A binder for this site has to solve two chemical problems at once. It must cover exposed leucines and complement the lysines, threonines and histidines around them, on a surface made partly of helix and partly of loop. The target is an ABC-three component systems C-terminal domain-containing protein from an unclassified Mesorhizobium.

Target sequence: MSQVAVLIEKLNAQIQSGEQVDSFIDALQMFVDHREDEEIVGLEDKLAYVGRSDEIKSALKKKELFQKKLMALEPFSSAQKIFAIFLSRIHEVFEAHIMHNGQALDRTSVECVVEEKIINPTIAEIDASVGSDHLLITHTLIKGMIFWLADRCWVRWH

The starting design is a 65-residue minibinder: MSKEAARRIIRRYDKLRPESPEEIREFLEDELAGEPGGEEVLEELEGAIEENDQDEIQIILMDYA

Predicted starting complex, target first:
């Protein structure tokens, strides 16, 4: 059983029992804290920089969808842990395959990496987990996590 | 509409990912049929369906979940 599947079971129990926490765990708080990227800062500017200005409106909506979900599930420590795991994976995939190439990848190549190494594995893990309905992780929400991280300077496309 | 129904509709929508306003409307009409308040939810979605605004459709549905 995966770590995420175990945490989903714990989340369901926490929701039923009403067990809550008052603050972010350290692993999640790390991502919540804004980093300063010394070149391009903020989601809108990052998208414009790589020729993806057409996506700005949609990206902002997806970012806000994730923010809303994060705040709704914040009282539950298991949900915080799940989000920290997903955010960490996204950060690592961007570092390994998208960032630091010396030149930005084209949009199609980036989307292939995102689909193959972030979205599909995350959805497959969620689909294999019992009782994931309270989490309700969709393709759109995962993209929201990416845009949320970009806005906080944890990921970039260049 | 119940929260359980909203969650089911969102998951099926995310897997199907209908592309045209026609496909989206057909899916949502079928899923909302027989749900209490389903006609009102479909009316709320009408503008987003016409504009093929996939993000807004999910945002509206998520508010019921």
């Amino acid at each position: 059983m995966s770590q995420v599947a175990v945490l989903i079971e714990k989340l369901n129990a926490q929701i039923q029992s009403g067990e809550q926490v008052d603050s972010f765990i350290d692993a999640l708080q790390m991502f919540v804290d804004h980093r300063e990227d010394e070149e391009i800062v903020g989601l809108e500017d990052k998208l414009a920089y790589v020729g993806r200005s057409d996506e700005i409106k949609s990206a902002l909506k997806k970012k806000e969808l994730f923010q809303k979900k994060l705040m709704a599930l914040e009282p539950f420590s298991s949900a915080q842990k799940i989000f920290a795991i997903f955010l960490s994976r996204i950060h690592e995939v961007f570092e390994a395959h998208i960032m630091h190439n010396g030149q930005a990848l084209d949009r199609t190549s980036v989307e292939c990496v995102v689909e193959e190494k972030i979205i599909n594995p995350t959805i497959a893990e969620i689909d294999a987990s019992v009782g994931s309905d309270h989490l309700l992780i969709t393709h759109t929400l995962i993209k929201g996590m990416i845009f949320w991280l970009a806005d906080r300077c944890w990921v970039r496309w260049h | 509409m119940s929260k359980e129904a909203a969650r089911r509709i969102i998951r099926r929508y995310d897997k199907l990912r209908p592309e045209s306003p026609e496909e989206i409307r057909e899916f949502l009409e079928d899923e909302l049929a027989g749900e209490p308040g389903g006609e009102e939810v479909l009316e709320e979605l009408e503008g987003a369906i016409e504009e093929n605004d996939q993000d807004e459709i999910q945002i509206i549905l998520m508010d019921y979940a």

Nothing here is measured in a laboratory: the structures are computed, and each effect is judged from the predicted interface.

In the starting model, the binder's first helix lies against the target loop, with Ile10 on target Leu136 and Asp14 at target Thr138 and His139. Its fourth helix sets Met62 against target Leu65 and Leu136, and points acidic side chains toward target Lys61, Lys62 and Lys68. Each mutant changes one binder residue in the running best and is compared with that design.

Asp14His is predicted to destabilize the complex. The aspartate rests against target Thr138 and His139 and hydrogen-bonds to the latter, including its backbone. Histidine turns instead to target Ile123 and Asp127, and binder Arg17 also loses touch with His139. The new partners apparently cannot make up for that loop anchor.

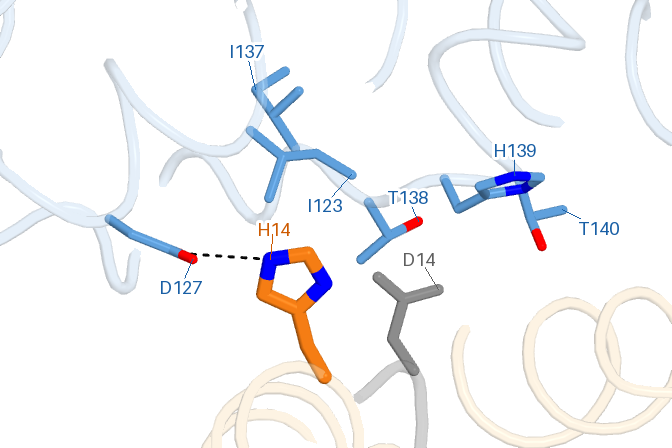
Asp14His near target Ile123, Asp127, Thr138 and His139, with the old side chain gray, the new one orange and target residues blue. Each close-up shows one of several predicted models, with close polar atoms joined by dashes; only those that persist from model to model count as bonds in the text.

Asp55Tyr is also predicted to destabilize the complex. In the fourth helix, Asp55 hydrogen-bonds to target Ser58 and forms a salt bridge with target Lys62. Tyrosine lies against these residues and target Thr140, but offers the lysine a neutral hydrogen bond, probably a poor exchange for a charge pair.

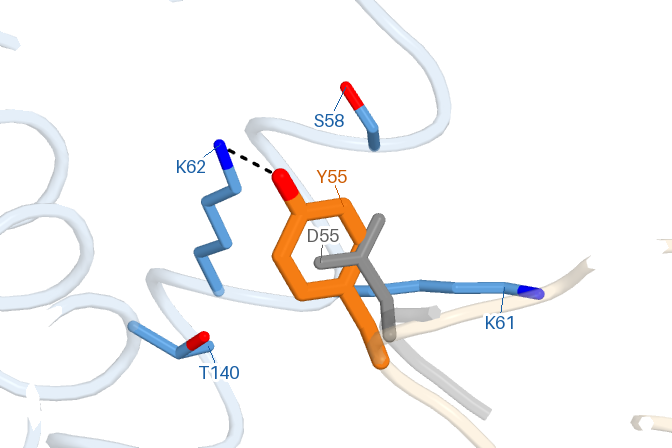
Asp55Tyr beside target Ser58, Lys61, Lys62 and Thr140.

With Ile10Met, predicted stability is essentially unchanged. Methionine covers target Leu136 as isoleucine does, suggesting that a flexible nonpolar chain can do the same job. The starting design remains the running best.

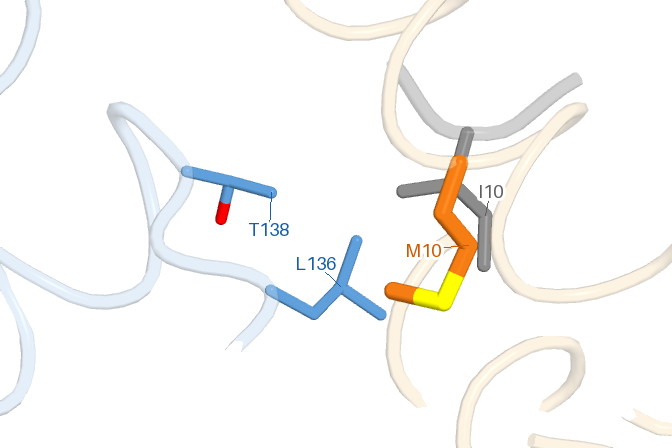
Ile10Met beside target Leu136 and Thr138.

Met62Phe is predicted to stabilize the complex and becomes the running best. Phenylalanine keeps methionine's partners, target Leu65 and Leu136, and its broad, rigid ring may cover them more effectively. Elsewhere, binder Arg7 reaches Leu136 and binder Asp55 gains a hydrogen bond to target Thr140, while binder Asp53 loses its salt bridge to target Lys61. The following mutants carry Phe62.

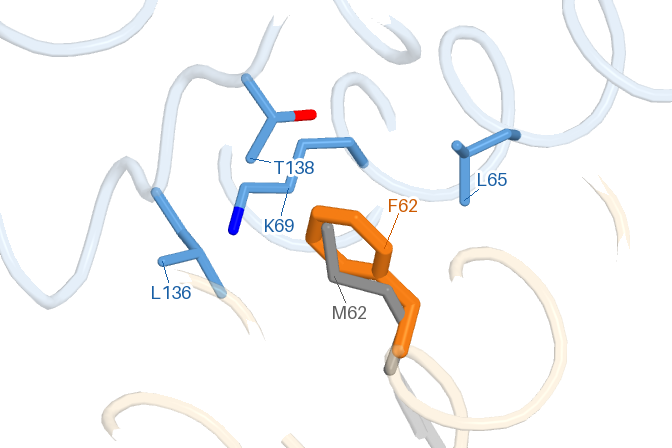
Met62Phe among target Leu65, Lys69, Leu136 and Thr138.

Arg17Lys is predicted to destabilize the complex severely, although it preserves the charge. In the running best, this loop arginine leans on target His139 and hydrogen-bonds to it. Lysine finds no lasting partner, and binder Asp14 loses part of its own hold on His139, an indirect change that may account for the damage.

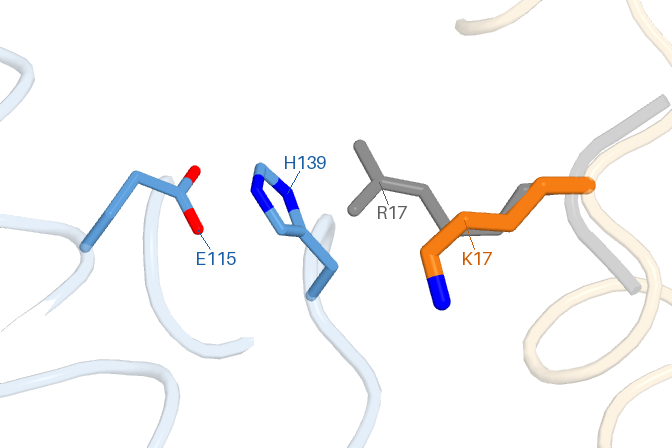
Arg17Lys near target Glu115 and His139.

Asp55Asn brings a large predicted destabilization. Asparagine has nearly the shape of aspartate and keeps the hydrogen bond to target Ser58, but loses the salt bridge to target Lys62 and the bond to target Thr140. Matching the shape without the carboxylate appears insufficient.

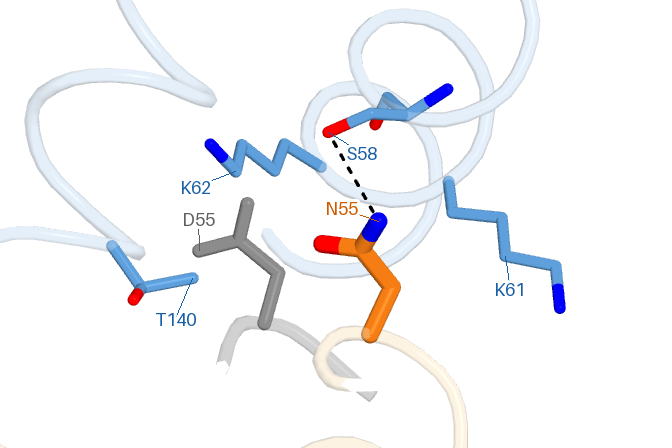
Asp55Asn with target Ser58, Lys61, Lys62 and Thr140.

Asp55Ile is predicted to destabilize the complex. Isoleucine touches target Lys61 and Lys62, but its hydrocarbon side chain can replace none of aspartate's polar bonds. Hydrogen bonds from other binder residues to target His139 and Thr138 also disappear.

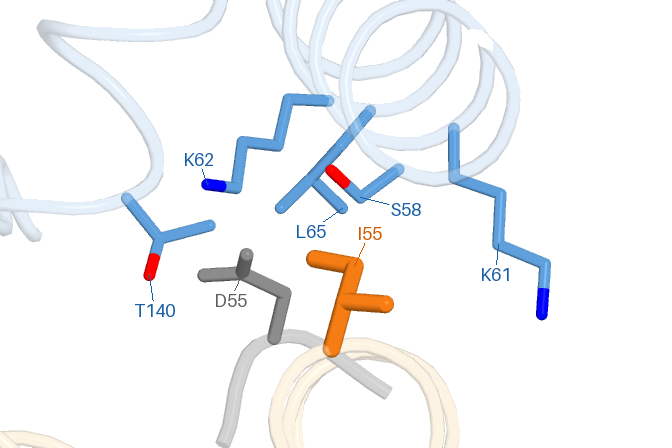
Asp55Ile among target Ser58, Lys61, Lys62, Leu65 and Thr140.

For Asp14Leu, the prediction is severe destabilization. No reliable bound arrangement emerges, so new contacts cannot be described. Leucine's side chain cannot accept hydrogen bonds from target His139, which, together with the histidine mutant, suggests that this position needs a compact acceptor.

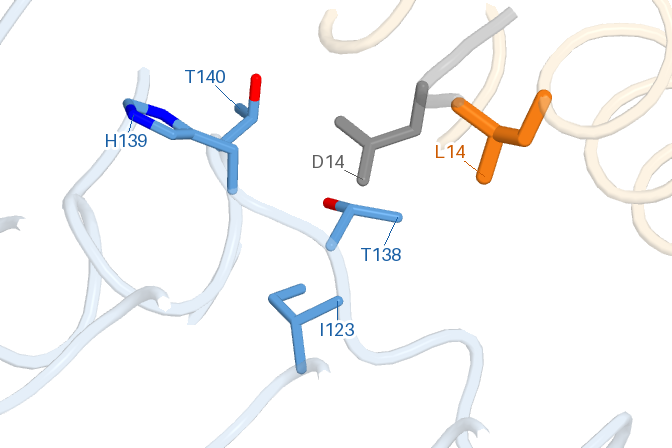
Asp14Leu near target Ile123, Thr138, His139 and Thr140.

Ile10Asp is likewise predicted to destabilize the complex greatly, and its placement on the target is uncertain. Where isoleucine covers target Leu136, a carboxylate would have to shed water with no compensating partner, a likely reason for the loss.

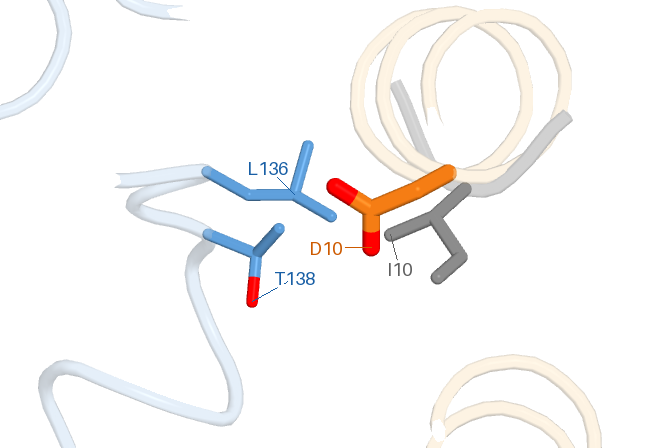
Ile10Asp laid onto the earlier design's pose, beside target Leu136 and Thr138.

Glu56Trp is predicted to destabilize the complex. The fourth-helix glutamate forms a salt bridge with target Lys61, whereas tryptophan merely lies against it. With the other contacts unchanged, the lost charge pair is the simplest explanation.

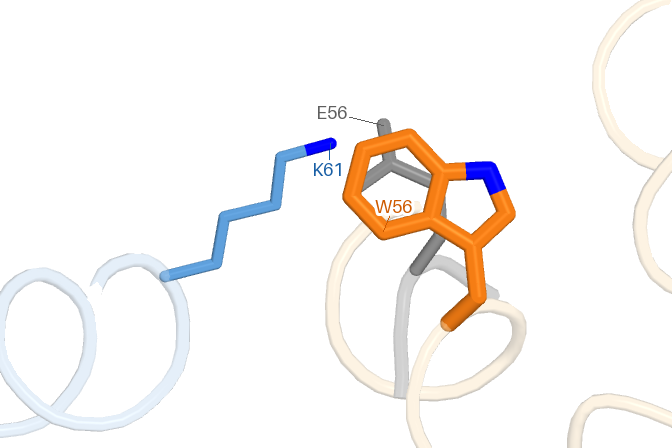
Glu56Trp next to target Lys61.

Asp55Ser yields a complex predicted to be less stable. The small hydroxyl preserves the hydrogen bond to target Ser58, but neither the bond to target Thr140 nor the salt bridge to target Lys62. As with asparagine, satisfying Ser58 seems not to be enough.

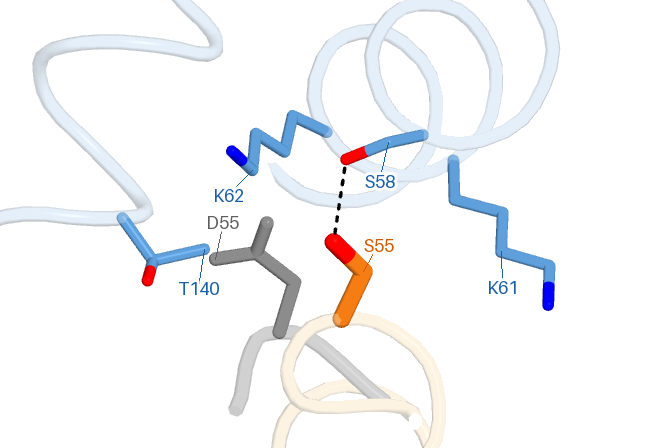
Asp55Ser with target Ser58, Lys61, Lys62 and Thr140.

Arg17Ser leaves predicted stability about the same, and Arg17 stays. Like lysine, serine gives up the contact with target His139, so the arginine's own bond cannot explain the lysine result. Here binder Asp14 keeps its hold on His139, which may be what matters. The bond from binder Asp55 to target Thr140 also lapses, with no evident net cost.

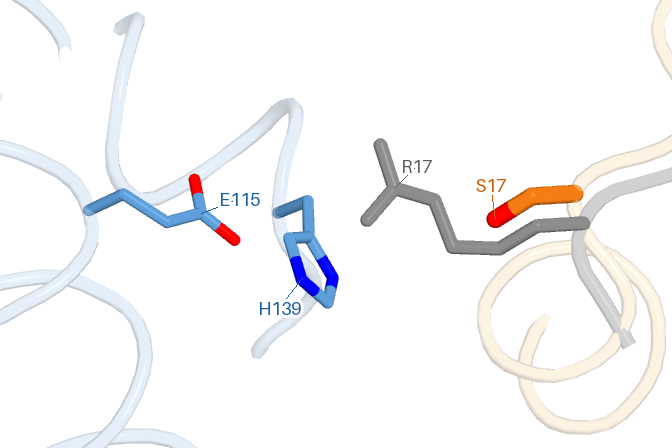
Arg17Ser near target Glu115 and His139.

Ile10Tyr is predicted to destabilize the complex strongly. Tyrosine still covers target Leu136 and extends to target Thr138, but binder Asp14 shifts toward target Thr140 at the expense of a bond to His139, and binder Gln58 loses its bond to Thr138. Since methionine is tolerated, the bulky ring probably crowds this polar network.

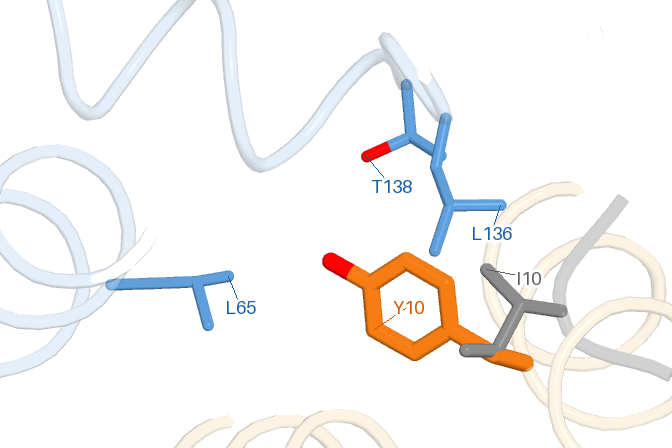
Ile10Tyr among target Leu65, Leu136 and Thr138.

Asp55Glu is predicted to destabilize the complex despite keeping the negative charge. Glutamate retains the bonds to target Ser58 and Lys62 but no longer contacts target Thr140. The added methylene plausibly spoils the fit, so length seems to matter here as well as charge.

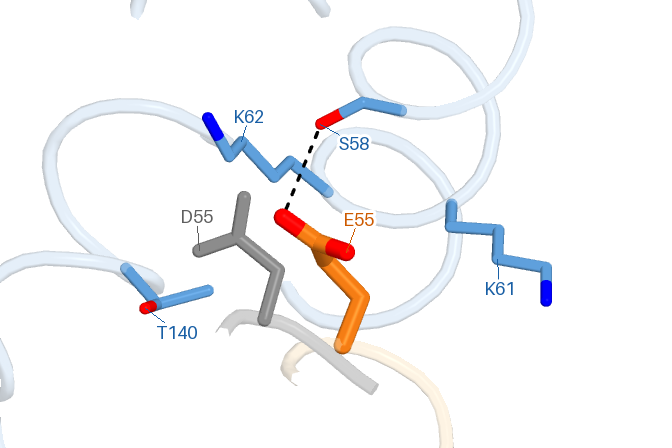
Asp55Glu with target Ser58, Lys61, Lys62 and Thr140.

Asp55Gln causes a steep fall in predicted stability. Glutamine is both longer than aspartate and neutral. It trades the salt bridge with target Lys62 for a hydrogen bond and loses target Ser58 and Thr140. Each amide thus fares worse than its matching acid, which supports a role for charge.

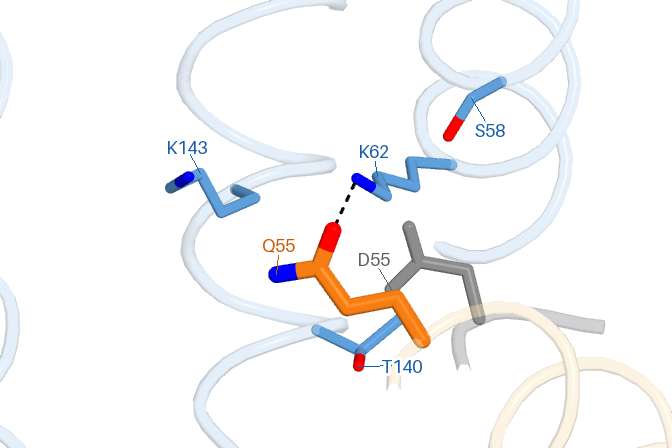
Asp55Gln near target Ser58, Lys62, Thr140 and Lys143.

Ile59Phe is predicted to destabilize the complex. This fourth-helix isoleucine sits against target Lys61 and Leu65, whereas the ring moves over to target Glu64 and Lys68. Hydrogen bonds to target Thr138 and Thr140 lapse nearby. The ring may be too large to occupy isoleucine's place.

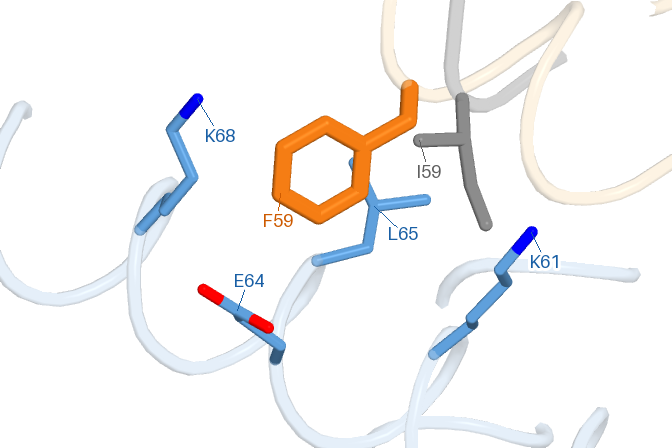
Ile59Phe among target Lys61, Glu64, Leu65 and Lys68.

Ile59Leu has no clear effect on predicted stability, and Ile59 is kept. Leucine also reaches target Glu64 but, unlike phenylalanine, stays on target Lys61 and Leu65. Preserving that packing seems sufficient, even though binder Arg17 lets go of target His139.

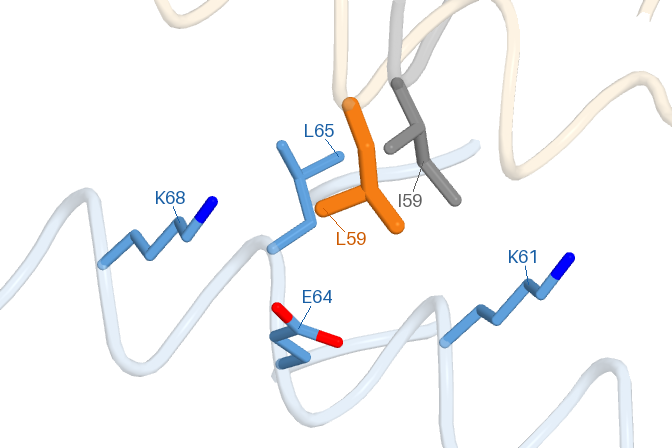
Ile59Leu among target Lys61, Glu64, Leu65 and Lys68.

Asp55Met is predicted to destabilize the complex sharply. Methionine touches target Lys61, Lys62 and Thr140 but makes none of aspartate's polar bonds, so mere contact appears to be no substitute. Why it fares worse than isoleucine, which is also nonpolar, is not evident from the contacts.

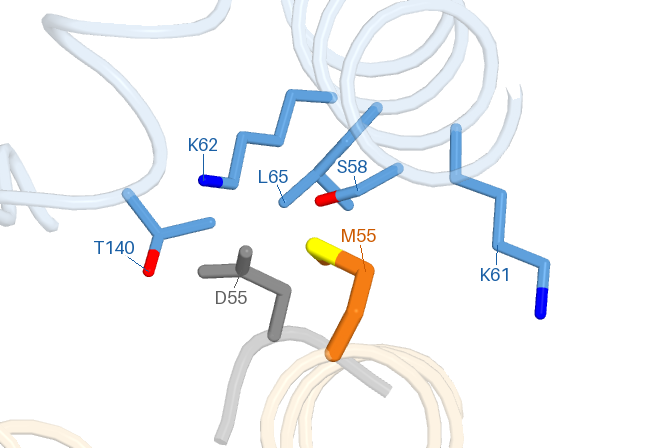
Asp55Met among target Ser58, Lys61, Lys62, Leu65 and Thr140.

Asp63Glu is predicted to stabilize the complex greatly and becomes the running best. Near the end of the fourth helix, either acid forms a salt bridge with target Lys68, so the contacts do not explain the gain. Glutamate may reach the lysine with less strain, and it generally suits a helix better than aspartate does.

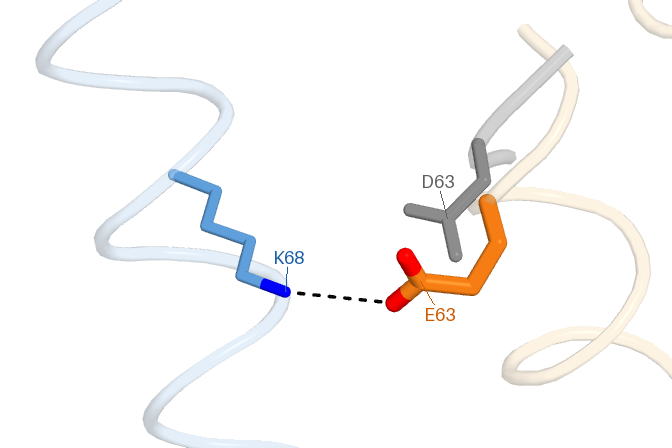
Asp63Glu next to target Lys68.

The best design overall is Met62Phe+Asp63Glu. Its modelled interface is confident, and the complex is predicted to be far more stable than the starting one.

Final sequence: MSKEAARRIIRRYDKLRPESPEEIREFLEDELAGEPGGEEVLEELEGAIEENDQDEIQIILFEYA

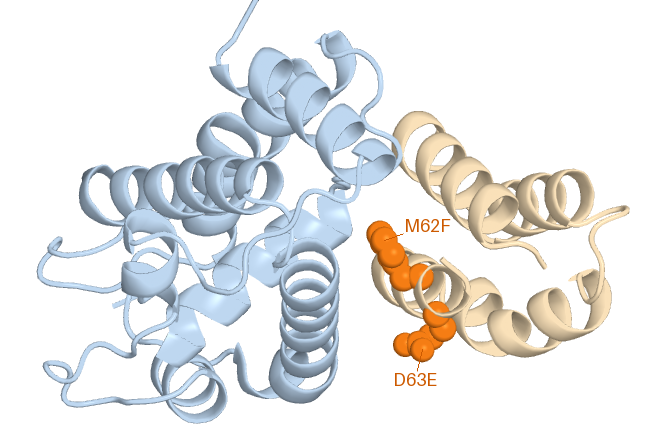
The whole final complex, with the target pale blue, the binder pale orange and the side chains that differ from the start as orange spheres.

The predictions favor a binder that covers target Leu65 and Leu136 with nonpolar side chains of suitable size: phenylalanine at binder position 62, isoleucine or methionine at 10, and isoleucine or leucine at 59. Aromatic rings at 10 or 59, and an acid at 10, are disfavored.

Around that patch, the predictions favor carboxylates of particular lengths. Binder Asp14 holds the target loop at His139, and binder Asp55 meets target Lys62 and Thr140, along with Lys143 in the final model. Every substitution tried at either position is predicted to destabilize the complex. Glutamates at binder positions 56 and 63 pair with target Lys61 and Lys68, while binder Gln58, never mutated, hydrogen-bonds to target Thr138 and Thr140. Binder position 17 accepts arginine or serine, but lysine is disfavored. Above all, the predictions argue against trading these acids for bulk or treating similar residues as interchangeable: the same aspartate-to-glutamate change is unfavorable at 55 and highly favorable at 63.